# An antibody Fv against the FF domain of Rho GTPase-activating protein 190

The surface this antibody covered was a mostly helical patch, with charged and polar side chains set among hydrophobic ones. It belonged to an FF domain of Rho GTPase-activating protein 190 from Drosophila melanogaster.

The target: YQESAKSRKELLDTRSEAVTRLIRNQITDYHVLWSQGSKMLSQYREWNEFLNIFGHEAGQKLFRRHMKK

The starting Fv: VH: QVQLVQSGAEVKKPGASVKVSCKASGYTFTRYIMEWVRQAPRQGLEWMGEIQFYDGETRLNQKFKDRVTMTRDTSTSTVYMELSSLRSEDTAVYYCARSKEFPAMAYWGQGTLVTVSS VL: DIVMTQTPLSLSVTPGQPASISCRSSQSLQNSDGISQLYWYLHKPGQPPQLLIYEASNRFSGVPDRFSGSGSGTDFTLKISRVEAEDVGVYYCMQSLLYPLTFGGGTKVEIK

The two are predicted to dock like this:
């Protein structure tokens, strides 16, 4: 893993792309509520690390974006 | 640069509880995850759970869920793990390990020996 | 739970010779980016565990280049190109894809 300082924005962009793919892969029913979706995603450490670093609002925003068809 | 310093060794009787502390120092930010891992004599490493330092949310190994509590004190940069209803099988070295954004468990405390004996 | 199986259980190695340790997971460790969430740790006597390799193949800061990790999905290998006396200890693989986090059973490396 790289030790060099990374801008928070670059990290956010990179991790947002990864989490967007996680959501796409795991949430295939567009009628899933946030409470159900977040419970499913919480099994994955990748999701919980994103929430820890960038906050629950950032995660919810990516989830809502996915739920748009 | 990150240092994790744990509380000292403890000797406990069966049925008691133990609370181990892990203080983070050095160059750190508050949005990290602290892992707890133990190793019983002649056994491997076993993950006990983790706590998100910023908001205090936890993920606990189901094996310990009823007996383990993890908390943090933001003012002292300290994380605690409490294990209740101790049994002789809980004799182990208990480690805290920090997961900075990446990679997981990159920084480890020195370990705390907990001995449970009658 | 993802089961992590290490082989061999122990190795005796002549100093300067290579060593190879295998780790197999009960399911794919690839995350959403195709990156395997597989980590290697060394637990030397009298010291806490130390991270060697993260995400299957990346050396952690300060880890000598004689350590290398390879593999993806379910089959992973840690190689030590030339074993030194300071490499003695128990090596563990660990997965961080799904909760609970799980370790392999360990591989003890000793010097002949």

The structures were models, so read every effect on binding as a prediction rather than a measurement. H: and L: mark the antibody's heavy and light chains, and residues without a prefix are the target's. Numbering is sequential along each chain.

At the outset, H:E35 and H:E50 made salt bridges to R45, while the backbone of CDR-L3 hydrogen-bonded to those of Q43 and R45. This design was our first running best.

## Trial 1: L:S61N + L:S96R + L:L97Y + L:L98I

Three of these swaps fell in CDR-L3, where L:S96 grazed R45, L:L97 rested on Y44, and L:L98 covered Q43 and Y44. L:S61 had no lasting contact.

The calculation disfavored the set. L:R96 formed a salt bridge with E49 but sat near R45, and L:I98 lost Q43. Repulsion between the two arginines may have contributed.

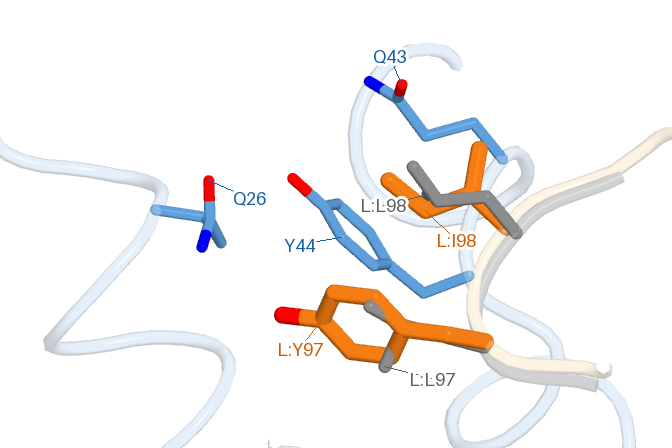
L:L97Y and L:L98I beside Q43 and Y44, with old side chains gray, new ones orange and target residues blue. Only one of the repeated predictions is pictured each time, with dashes for its possible hydrogen bonds; a bond that most other predictions lack is treated as absent in the text.

## Trial 2: H:R59L + H:S99D + H:E101I + L:S96Y

Before these swaps, H:R59 hydrogen-bonded to N48 and H:S99 to R45. H:E101 leaned on L11, and L:S96 brushed R45.

This variant was predicted to bind worse. H:D99 gained a salt bridge to R45, L:Y96 hydrogen-bonded to the same arginine, and H:I101 met I53. H:L59 could not keep the N48 bond, and crowding around R45 was another possible cost.

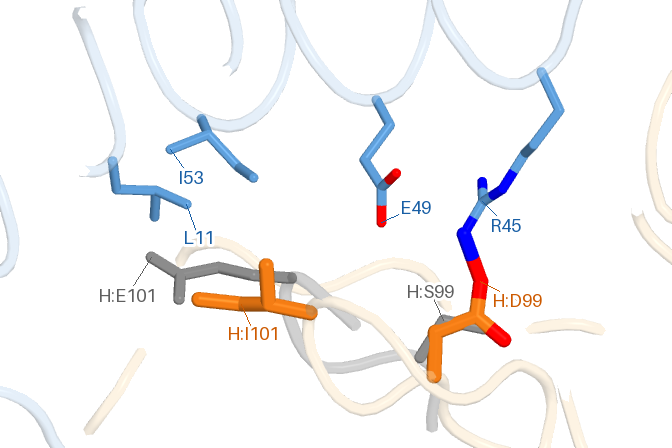
H:E101I and H:S99D with L11, R45, E49 and I53.

## Trial 3: L:Y54L + L:Y99Q

Two tyrosines were replaced. L:Y54, in the framework, only skimmed Q2, whereas L:Y99 lay against Q43, R45 and N48 and hydrogen-bonded to N48.

The result was a poorer predicted binder. L:Q99 kept the backbone bond to Q43 and the R45 contact but lost N48, suggesting that glutamine could not cover the same ground as the ring.

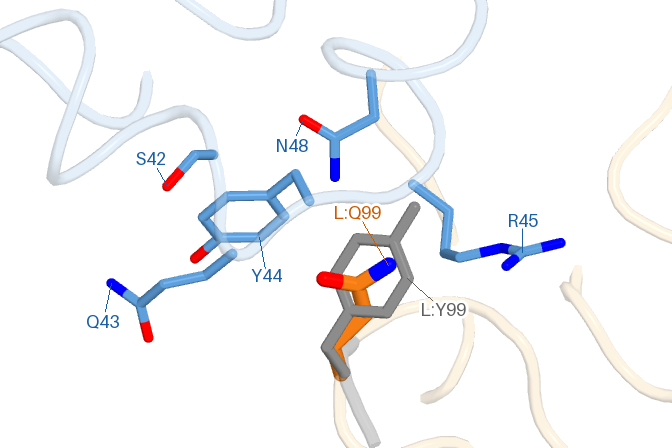
L:Y99Q beside Q43, R45 and N48.

## Trial 4: H:Q52R + H:D55S + H:E101D + H:P103I

In CDR-H2, H:Q52 touched N52 and H:D55 just reached H56. In CDR-H3, H:E101 rested on L11 and H:P103 on Y1.

Predicted binding hardly changed, and the swaps were dropped. H:R52 picked up a hydrogen bond to N48 as H:R59 lost its own. H:D101 bonded to Y1 but approached the acidic E3, while H:S55 and H:I103 held nothing. Gains and losses may have cancelled.

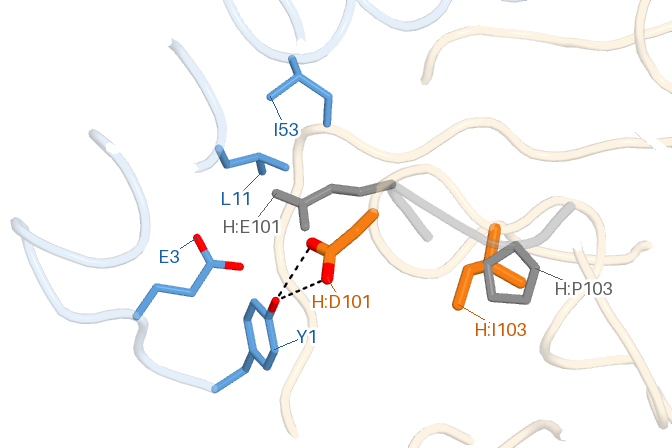
H:E101D and H:P103I with Y1, E3 and L11.

## Trial 5: H:Q52Y + L:L98N

Here a ring replaced the glutamine against N52, and an amide replaced the leucine over Q43 and Y44.

The pair was predicted to destabilize the complex severely. The model could not place the antibody reliably, so there were no contacts to explain why.

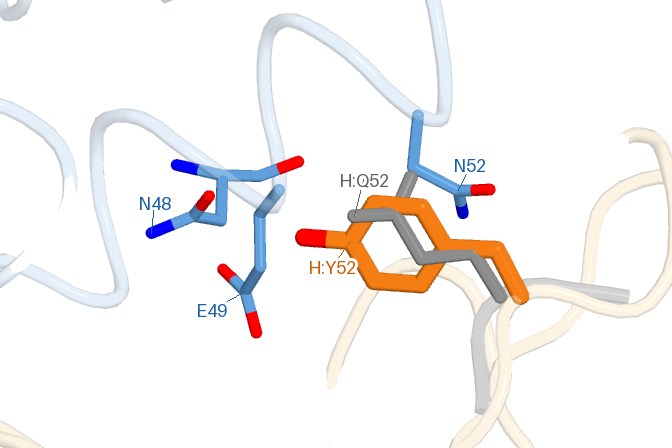
H:Q52Y with N48, E49 and N52.

## Trial 6: H:E50Q + L:Y99D

Both old residues engaged R45: H:E50 by charge, and L:Y99 by packing that extended to Q43 and N48.

The calculation strongly disfavored this pair. No trustworthy arrangement emerged, so we can only suspect that removing a salt bridge and a ring together undid the site around R45.

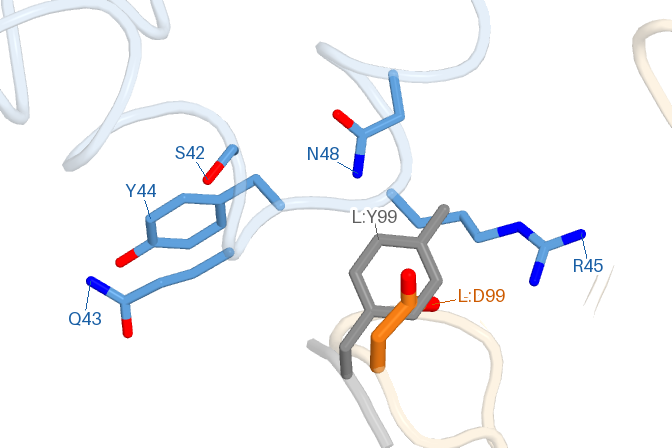
L:Y99D with Q43, R45 and N48.

## Trial 7: H:R59D

This single swap reversed the charge of a CDR-H2 residue that hydrogen-bonded to N48.

It was probably a poorer predicted binder. Aspartate still bonded to N48, so the local contact explained little, although some packing on N48, E49 and N52 disappeared elsewhere.

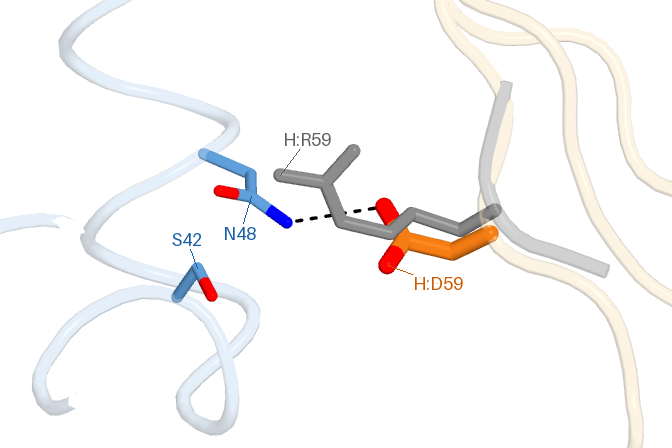
H:R59D beside S42 and N48.

## Trial 8: H:R31H

H:R31, in CDR-H1, hydrogen-bonded to N52 and lay against N52 and I53, close to the positive R8.

With histidine, the calculation showed no clear preference, and arginine stayed. The antibody shifted, and H:H31 touched Y1 and N52. Relief from R8 perhaps offset the lost hydrogen bonds.

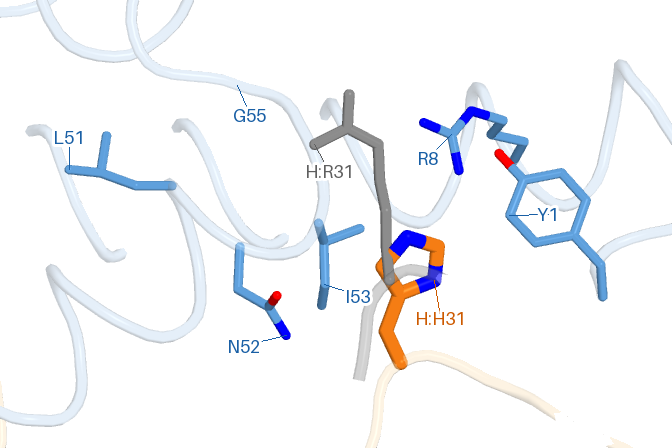
H:R31H with Y1, R8, N52 and I53.

## Trial 9: L:L97I

The leucine at this CDR-L3 position rested on Y44, while its backbone bonded to that of R45.

Isoleucine was predicted to bind about equally well, leaving the starting design as the running best. The Y44 contact went and the backbone bond remained, so the main chain may have mattered more here.

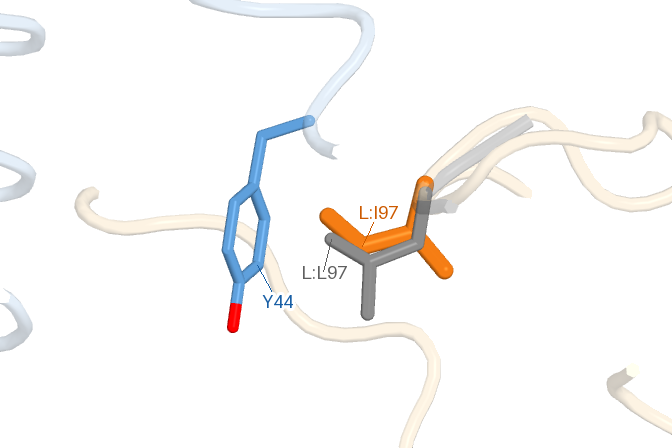
L:L97I beside Y44.

## Trial 10: H:Q52R + L:N31S

H:Q52 sat against N52, and L:N31, in CDR-L1, against E46.

Together the swaps were predicted to stabilize the complex, and both entered the running best. H:R52 kept N52 and hydrogen-bonded to N48 and H56, while L:S31 scarcely reached E46. Arginine's reach plausibly suited this polar patch, but it was never tested alone, and its combination in trial 4 brought no gain.

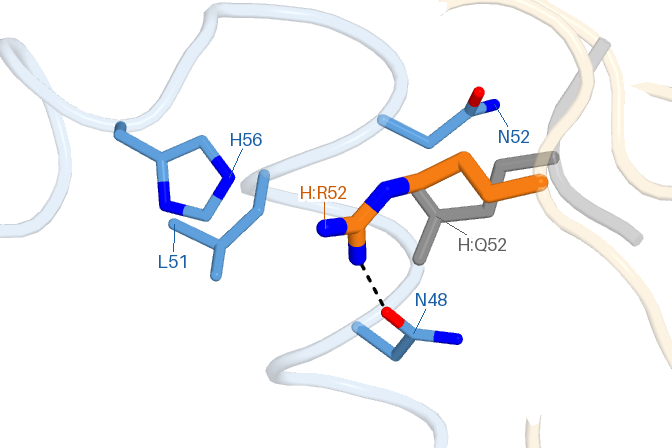
H:Q52R with N48, N52 and H56.

## Trial 11: H:R52Q + H:Y54D + H:K100F + H:E101D

In the new running best, H:R52 and H:Y54 both touched N52 and bonded to H56, with H:R52 also bonding to N48. H:K100 lay on Y1 and H:E101 on I53.

These swaps gave a far poorer predicted binder. H:Q52 engaged only N52, H:D54 and H:F100 lost contact, and H:D101 neared E3. A thinner CDR-H2 network and charge repulsion may have shared the blame.

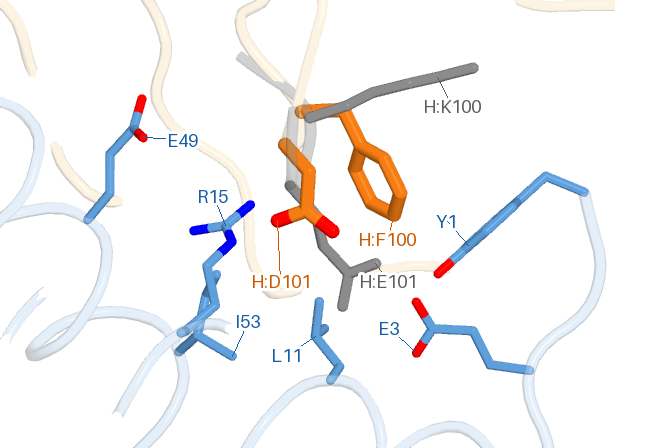
H:E101D and H:K100F with Y1, E3 and I53.

## Trial 12: H:Y32H + H:D55H + L:Y54N + L:L97A

H:Y32 made a backbone hydrogen bond to N52, H:D55 bonded to H56, and L:L97 paired with the backbone of R45. L:Y54 had no regular partner.

The variant was predicted to bind much worse. L:A97 kept its backbone bond, but the antibody shifted, both heavy-chain bonds vanished, and H:E50 and H:R52 lost their bonds to N48. The damage seemed to lie mainly on the heavy-chain side.

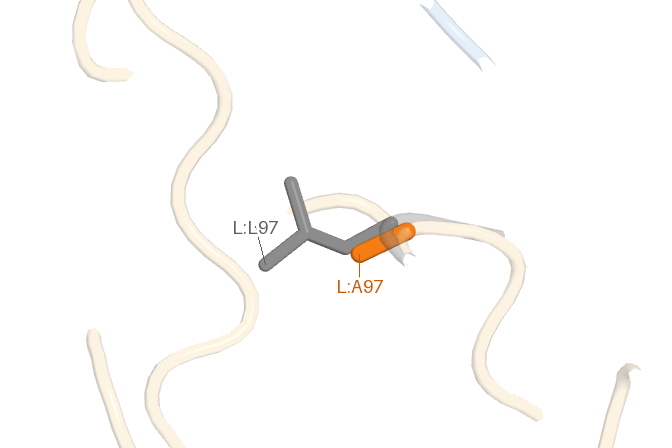
L:L97A, with no target residue near enough to draw.

## Trial 13: L:Q37Y

Tyrosine replaced a CDR-L1 glutamine that had no persistent contact with the target.

The calculation favored this swap, and it joined the running best. L:Y37 settled against E46, and H:F102 gained packing on E46, E49 and F50, although two bonds to H56 were lost. The ring probably filled a gap and helped seat CDR-H3.

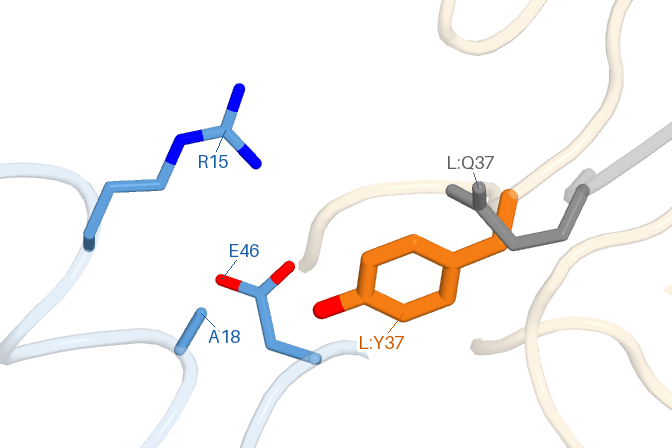
L:Q37Y with R15, A18 and E46.

## Trial 14: H:S99D

By now this small CDR-H3 serine made only glancing contact with R45 and E49.

Aspartate was predicted to destabilize the complex greatly and was discarded. It lay near the negative E49, without the R45 salt bridge seen in trial 2. Both designs carrying it lost ground, suggesting that this already acidic neighborhood had little tolerance for another carboxylate.

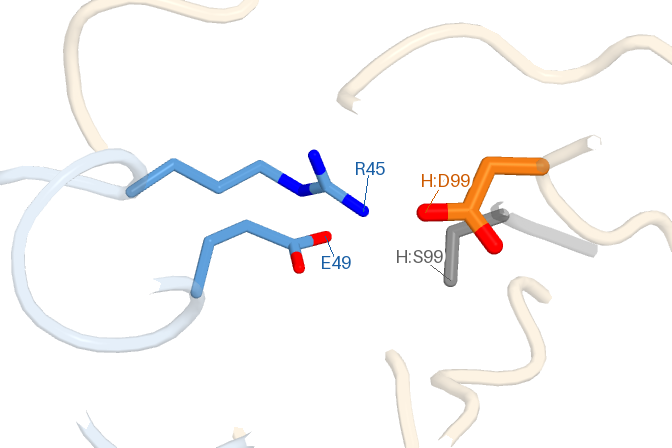
H:S99D beside R45 and E49.

## Trial 15: H:K100Y + H:E101L + L:S31L + L:A56G

Of the old residues, only H:E101 held the target consistently, through a salt bridge to R8 and packing on I53.

This set was predicted to bind better and became the running best. H:L101 met L11, and L:L31 lay against R21 and L22. H:Y100 merely brushed Y1, and L:G56 had no lasting contact. Nonpolar packing by the leucines was the likeliest reason, though neither was isolated.

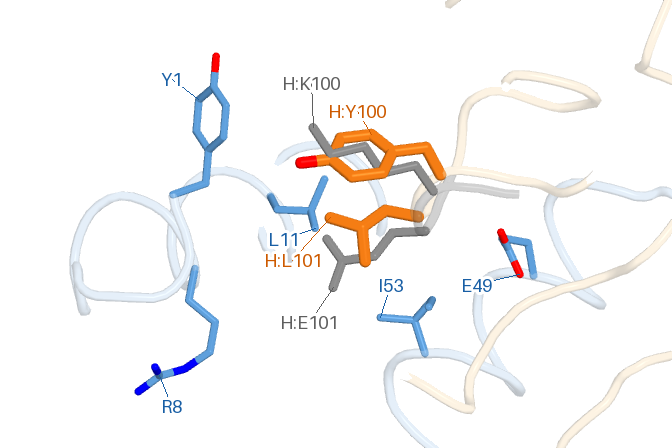
H:E101L and H:K100Y with Y1, R8, L11 and I53.

## H:Q52R + H:K100Y + H:E101L + L:N31L + L:Q37Y + L:A56G

The overall best combined trials 10, 13 and 15, and was a far better predicted binder than the start, with a confidently modeled interface.

Its sequence: VH: QVQLVQSGAEVKKPGASVKVSCKASGYTFTRYIMEWVRQAPRQGLEWMGEIRFYDGETRLNQKFKDRVTMTRDTSTSTVYMELSSLRSEDTAVYYCARSYLFPAMAYWGQGTLVTVSS VL: DIVMTQTPLSLSVTPGQPASISCRSSQSLQLSDGISYLYWYLHKPGQPPQLLIYEGSNRFSGVPDRFSGSGSGTDFTLKISRVEAEDVGVYYCMQSLLYPLTFGGGTKVEIK

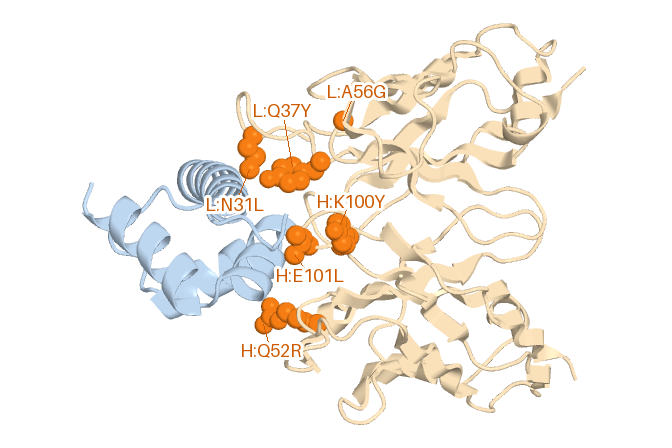
The final complex, with the target pale blue, the antibody pale orange and side chains that differ from the start as orange spheres.

So what did this target want? The predictions favored keeping R45 enclosed, with an acid at H:E35, packing from L:Y99 and L:L101, and backbone bonds from CDR-L3 to Q43 and R45. They favored aromatic rings alongside: L:Y37 on E46, and H:F102 spread across L11, F50, I53 and F54. The preferred combinations also placed leucines at H:101 and L:31, facing target leucines, and long polar side chains at H:52 and H:59, facing N52 and N48.

The clearest thing to avoid was aspartate at H:99, beside E49, and probably at H:59 too. The predictions also went against enlarging L:S96 or replacing L:L98 or L:Y99, though those swaps were only ever tried alongside others.